Biochemist: The target is a TfoX N-terminal domain-containing protein from Burkholderiales.

Target sequence: MPARPLSDEALHLIAAVRDALGERLSAQVEVEERTLFGCHAFMVDGKLCLGVKGEELLVRLPPQQHDATAETPGVRELDPRGGMAGYFWLEPAAYATRAQWEHWIDTALAFNPLAKASPRRAKAATSRSKGTRS

Starting minibinder: ESLLERVLREFREFFKKPSIAEELERRVRAKVSPDDTDEEVLELADAAIEEVMEKYRDDPEVQRALDDFSSGVGLSLWIRVLDRNQ

Computed backbone of the complex, before any changes:
Amino acid sequence: MPARPLSDEALHLIAAVRDALGERLSAQVEVEERTLFGCHAFMVDGKLCLGVKGEELLVRLPPQQHDATAETPGVRELDPRGGMAGYFWLEPAAYATRAQWEHWIDTALAFNPLAKASPRRAKAATSRSKGTRS
Amino acid sequence: ESLLERVLREFREFFKKPSIAEELERRVRAKVSPDDTDEEVLELADAAIEEVMEKYRDDPEVQRALDDFSSGVGLSLWIRVLDRNQ
Repeated sequence: MPARPLSDEALHLIAAVRDALGERLSAQVEVEERTLFGCHAFMVDGKLCLGVKGEELLVRLPPQQHDATAETPGVRELDPRGGMAGYFWLEPAAYATRAQWEHWIDTALAFNPLAKASPRRAKAATSRSKGTRS
Repeated sequence: ESLLERVLREFREFFKKPSIAEELERRVRAKVSPDDTDEEVLELADAAIEEVMEKYRDDPEVQRALDDFSSGVGLSLWIRVLDRNQ
């Protein structure tokens, strides 16, 4: 059996995001679609960029703009406890017009090359150097 | 705290009906292995949520609670695992 079917609203929104990405990204940019917890995520160049759940759009935006974005009507923080700066759910009212829609897509795509994955480098290497006696 | 322990604690703290949290925990524990990666643990949690959503198809309050968990706590945990792995 396939996974639980997505609503018609989610399918339409997913198709709209996919089309918007296709219109804006060159064929050289890798886009992968993954789903977990009912969220359909668009991974652009290996980094989460946009997502869809039901009628809501998930956007990943510059964390420096977090407070201003959270004040926008129809926008809520993914985690109001403050641990997920830059991630927002957008209700339909927040993307209802063409101008609003394009704003969110373009902003998320503009941030995507700047988004950081945690480097998997020698950061985990021990830094216990003996500089002083205990 | 392991990710498994975190997931099970989040189930217990989120759901007002303890029976829902217990069903989710039972389903995850039935399938989890000590060798599972963090992402595999989250996949089991999501699968448990889907199974419980199907079982309680006729209960809108349970449907909404499971959906709210997924879009908040569940997704937050997933993003943190994805960020650690990128």

All structures and binding effects here are computed predictions, not measurements.

Is D46G+R84Q bad news for binding?

Structural biologist: No, it is predicted to be neither good nor bad. Binder Asp46 rests against target Leu36 and Phe37 and hydrogen-bonds to the Phe37 backbone; glycine only grazes them. Binder Gln84 meets target Arg120, where Arg84 has no steady partner, so a gain may mask a loss. The starting design remains the incumbent.

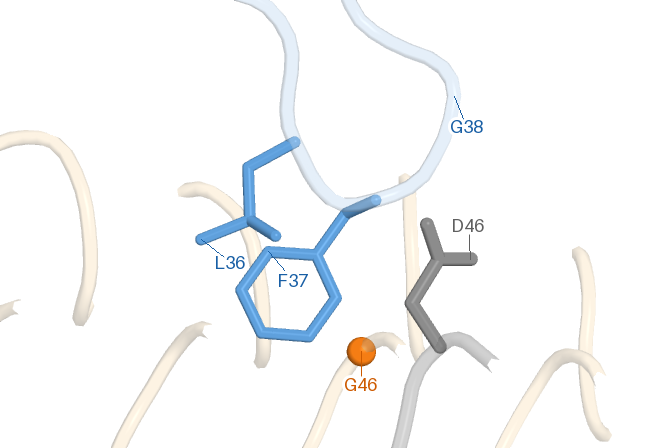
D46G near target Leu36 and Phe37, with the old side chain gray, the new orange and target residues blue. Only one of the repeated predictions is pictured each time, with dashes for its possible hydrogen bonds; a bond that most other predictions lack is treated as absent in the text.

Biochemist: Is S71P+D83I a favourable change?

Structural biologist: No, the prediction is strongly unfavourable. Binder Ser71 contacts target Lys53 and Trp89, with a backbone hydrogen bond to the latter, while binder Asp83 brushes target Arg60, Tyr87 and Ser118. The variant cannot be placed reliably. Proline may distort binder helix 4 here, but neither mutation is isolated.

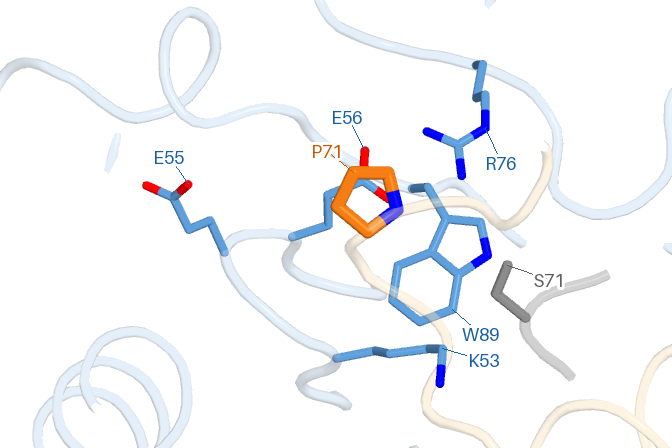
S71P laid onto the incumbent's pose, near target Lys53 and Trp89.

Biochemist: If the incumbent acquires S70R, which way does binding move?

Structural biologist: Probably nowhere; the prediction stays flat. Arginine lies against target Phe37 as serine does, and the loss of a few contacts elsewhere carries no evident cost.

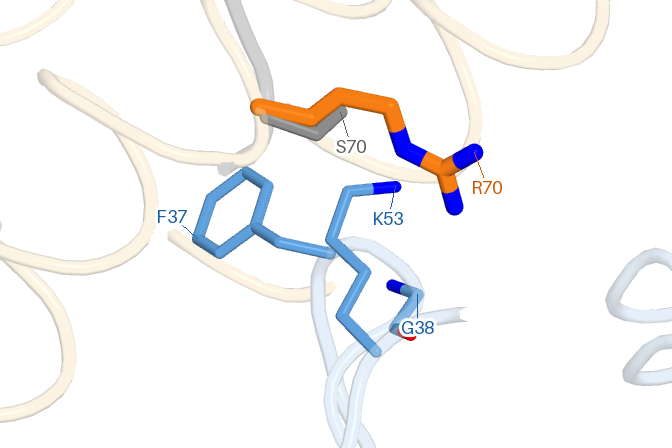
S70R near target Phe37 and Lys53.

Biochemist: What is your best estimate for G74W: does it strengthen, weaken or preserve binding?

Structural biologist: It greatly weakens predicted binding. Binder Gly74 hardly reaches target Phe37. Tryptophan presses against it, but binder Leu42 and Ala45 lose that ring while Glu50 and Met53 pick it up. I infer that the bulky indole disrupts the fit around Phe37.

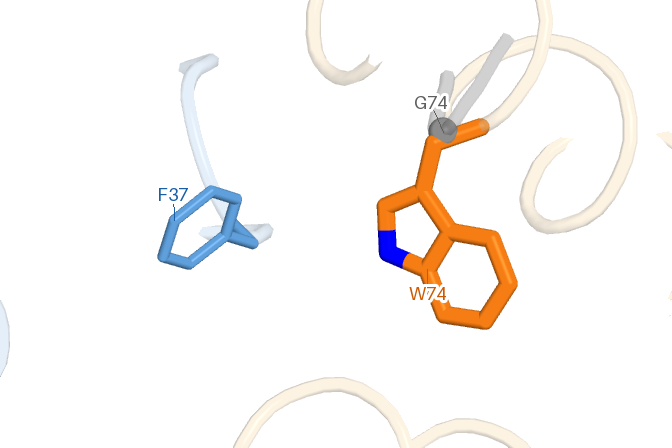
G74W beside target Phe37.

Biochemist: Does M53R reduce affinity?

Structural biologist: Yes, it reduces predicted affinity. Binder Met53, in helix 3, lies against target Arg4. Arginine keeps that contact but brings two positive charges together, and the salt bridge from binder Asp67 to target Lys53 disappears. Either could contribute.

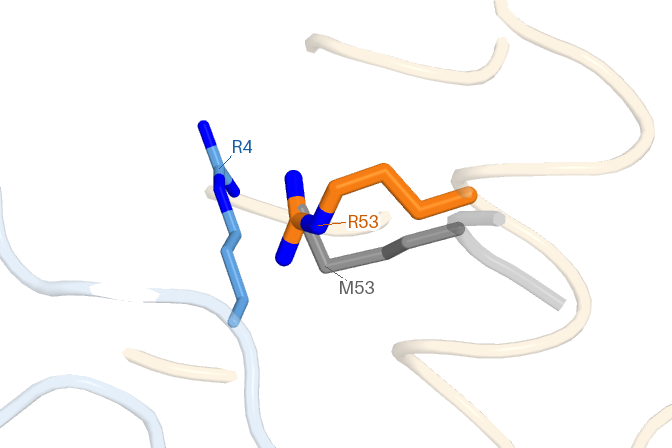
M53R beside target Arg4.

Biochemist: Is E39K+M53R bad news?

Structural biologist: No, it is modelled as level with the incumbent, still the starting design. The apparent drawbacks of binder Arg53 persist, and binder Lys39 puts a like charge beside target Arg34, where Glu39 makes a salt bridge. E39K seems to offset M53R, though these charge contacts don't explain how.

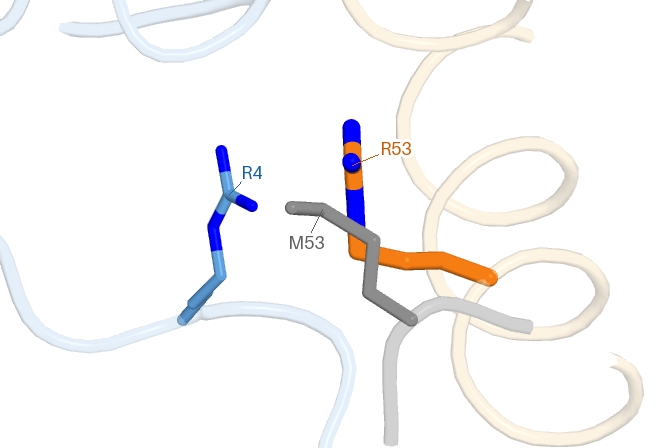
M53R in the double variant, beside target Arg4.

Biochemist: Is R84E favourable for binding?

Structural biologist: It is neutral in the prediction. Unlike binder Arg84, glutamate settles against target Arg120. The charges are complementary, but no salt bridge appears.

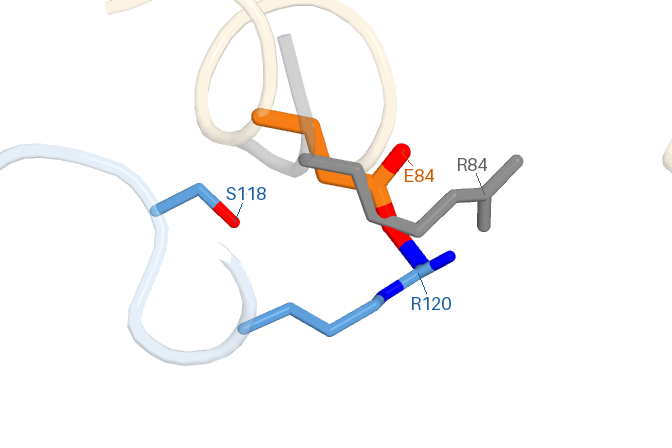
R84E near target Ser118 and Arg120.

Biochemist: Where would binding go with D46M+S70R?

Structural biologist: Sharply downward, the model predicts. Both new side chains still touch target Phe37, but binder Asp46's hydrogen bond is gone, the pose shifts, and binder Ala45 loses Phe37. Since S70R alone is neutral, suspicion falls on D46M or the combination.

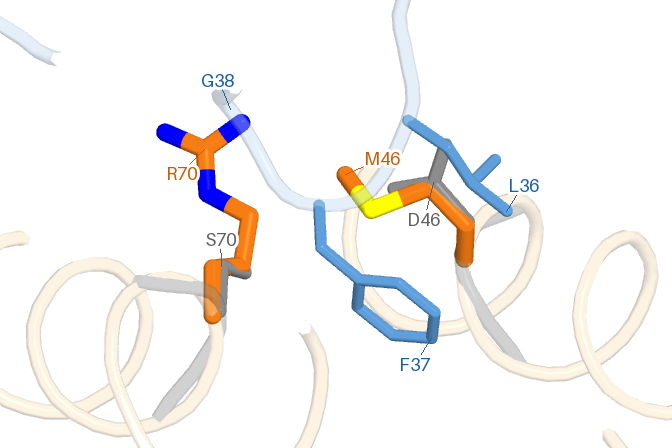
D46M+S70R near target Leu36 and Phe37, with the old binder laid onto the new pose.

Biochemist: Does D46M alone strengthen, weaken or preserve binding?

Structural biologist: It weakens computed binding, though less than the pair. Methionine keeps target Leu36 and Phe37 and reaches Ala3, but the pose shifts, and binder Leu42, Ala45 and Ile49 all leave Phe37. The neutral glycine variant also lacks the hydrogen bond, so methionine's bulk may be the greater problem.

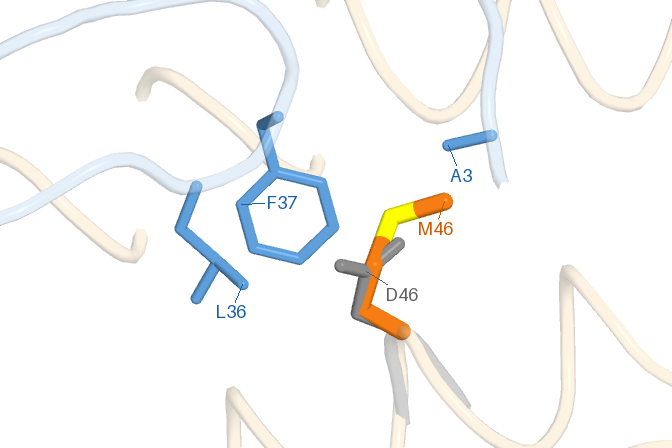
D46M near target Ala3, Leu36 and Phe37, with the old binder laid onto the new pose.

Biochemist: Does S70I+L75F reduce affinity?

Structural biologist: No, predicted affinity stays about as it is. Binder Ile70 keeps target Phe37 and adds Lys53. Binder Phe75 keeps leucine's partners, target Cys39, Leu78 and Trp89, and adds Leu58. This hydrophobic patch seems to accept a ring, but the variant gains nothing overall.

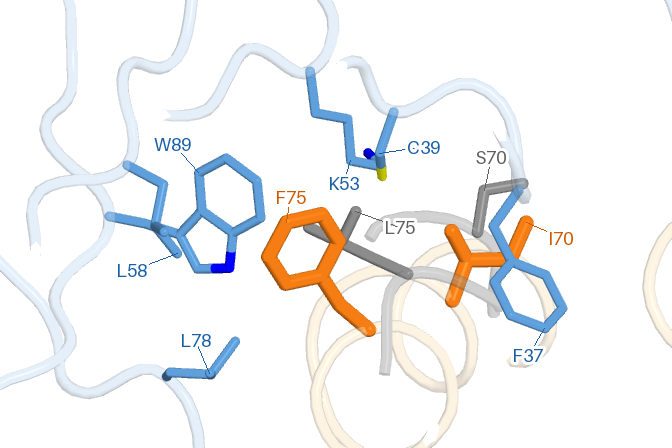
S70I+L75F among target Phe37, Cys39, Lys53, Leu58, Leu78 and Trp89.

Biochemist: Is S76P bad news for binding?

Structural biologist: No, neither good nor bad, by the prediction. Binder Ser76 leans on target Met84, while proline only skims Met84 and Leu78. New contacts from binder Leu75 to target Phe37 and binder Ile79 to target Leu78 may compensate.

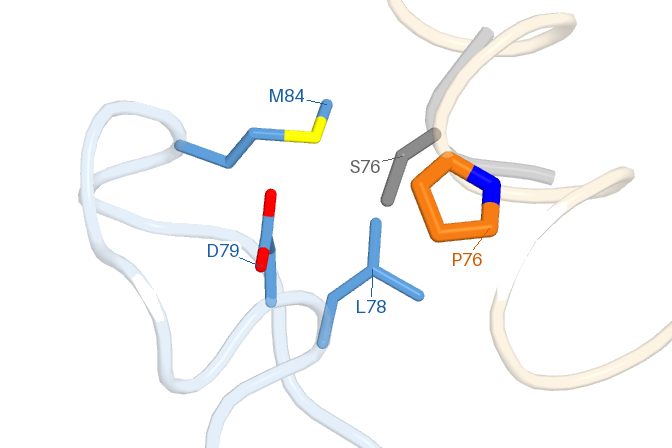
S76P near target Leu78, Asp79 and Met84.

Biochemist: Would you call S70L favourable?

Structural biologist: Neither favourable nor harmful, as modelled. Leucine takes over serine's contact with target Phe37, while binder Ala45 and Ile49 lose theirs. Again, a larger side chain here brings no evident benefit.

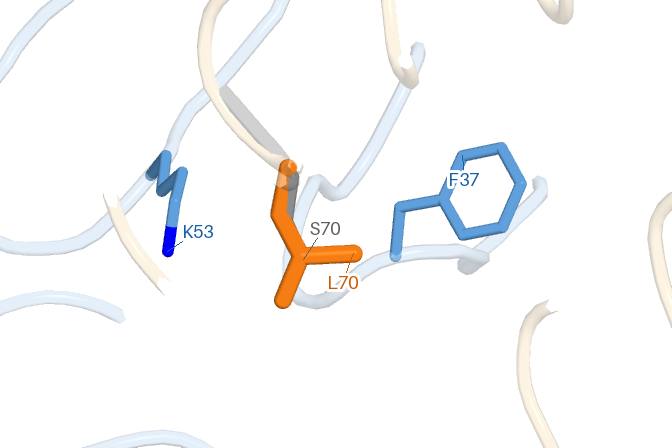
S70L near target Phe37 and Lys53.

Biochemist: Suppose the incumbent acquires E39Q. Which way does binding move?

Structural biologist: Upward, most likely, according to the prediction. Binder Glu39's salt bridge to target Arg34 is lost, and glutamine only brushes Arg34 and Leu36, so the contacts don't explain the gain. Together with the apparent rescue by E39K, it suggests that this position does better without a negative charge. This variant becomes the incumbent.

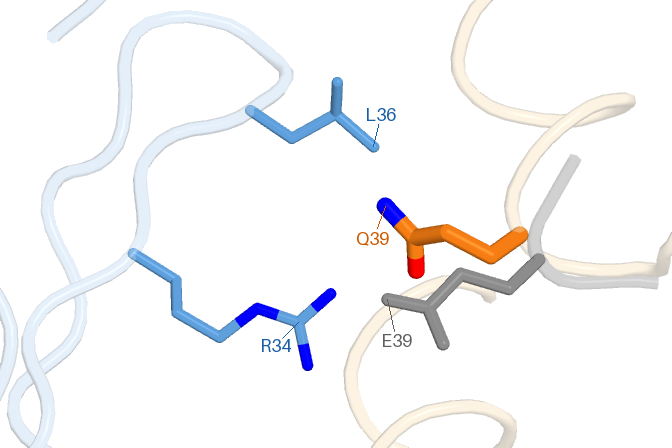
E39Q near target Arg34 and Leu36.

Biochemist: What is your estimate for adding G74M+D83E: stronger, weaker or unchanged?

Structural biologist: Stronger, by the computed estimate. Binder Met74 sits against target Phe37, which glycine scarcely reaches, while binder Ser70 gives up that contact. Flexible methionine may fit where tryptophan does not.

In the incumbent, binder Asp83 already forms a salt bridge with target Arg60 and a hydrogen bond with target Tyr87. The longer glutamate keeps both, touches target Lys47 and hydrogen-bonds to the backbone of target Leu48. Neither mutation can take sole credit, and both are carried forward.

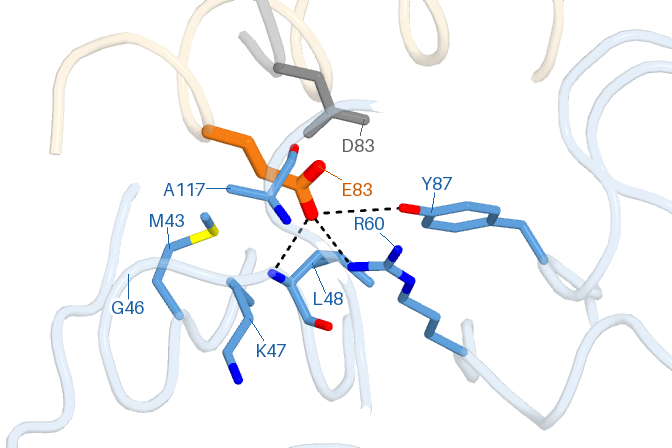
D83E among target Lys47, Leu48, Arg60 and Tyr87.

Biochemist: Does A47R reduce affinity?

Structural biologist: No, expected affinity is about the same. Binder Ala47 has no lasting target contact, and arginine merely grazes target Met1, suggesting a peripheral position. The incumbent stays.

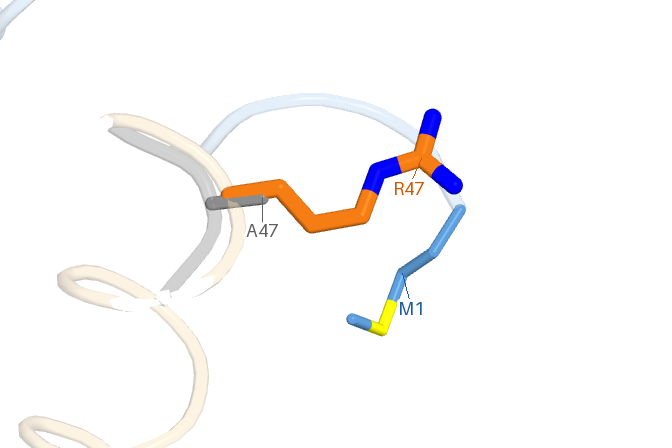
A47R near target Met1.

Biochemist: Is L75V bad news for binding?

Structural biologist: No, it is predicted to be good news. Valine keeps leucine's contacts with target Cys39, Leu78 and Trp89. Binder Ser70 gains a hydrogen bond to target Lys53, binder Ser76 meets target Asp79, and binder Trp78 reaches target Cys39. The smaller side chain may let helix 4 settle closer. This mutation is kept.

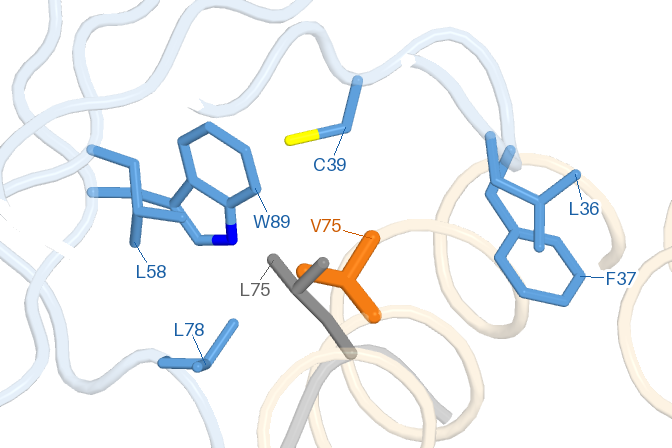
L75V among target Cys39, Leu78 and Trp89.

Biochemist: Which design is best overall?

Structural biologist: The one carrying E39Q+G74M+L75V+D83E. It is predicted to bind far better than the starting design, with a confidently modelled interface.

Final sequence: ESLLERVLREFREFFKKPSIAEELERRVRAKVSPDDTDQEVLELADAAIEEVMEKYRDDPEVQRALDDFSSGVMVSLWIRVLERNQ

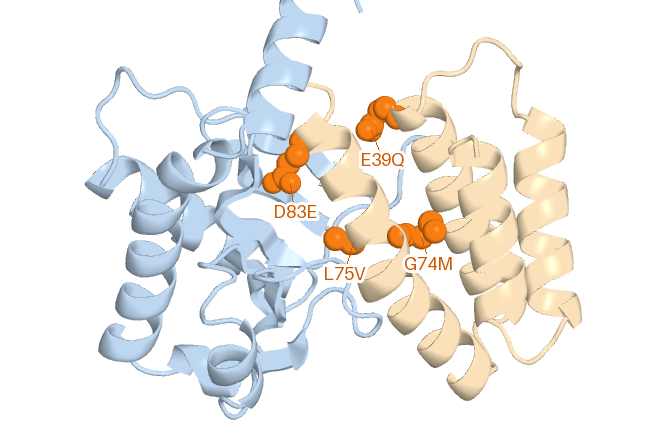
The final complex, with the target pale blue, the binder pale orange and side chains that differ from the start as orange spheres.

Biochemist: What does this target want from a binder?

Structural biologist: The predictions favour a hydrophobic cradle for target Phe37, built from binder Leu42, Ala45 and Ile49 in helix 3 and Met74 and Trp78 in helix 4, with binder Asp46 bonding to the Phe37 backbone. Along helix 4, they favour a small hydrophobic residue, Val75, against target Cys39, Leu78 and Trp89, with binder Ser71 holding target Lys53 and Trp89. Binder Ile79 covers target Leu48, Met84 and Tyr87, and binder Leu82 covers target Met43, though no variant tests those two positions.

Among polar binder residues, they favour neutral glutamine at 39 and, alongside Met74, a glutamate at 83 that reaches target Arg60, Tyr87 and the Leu48 backbone. Larger residues at binder position 70 and charge changes at 47 or 84 offer little. The predictions argue against tryptophan at 74, methionine at 46, the S71P+D83I pair, and M53R on its own, which sets a positive charge against target Arg4.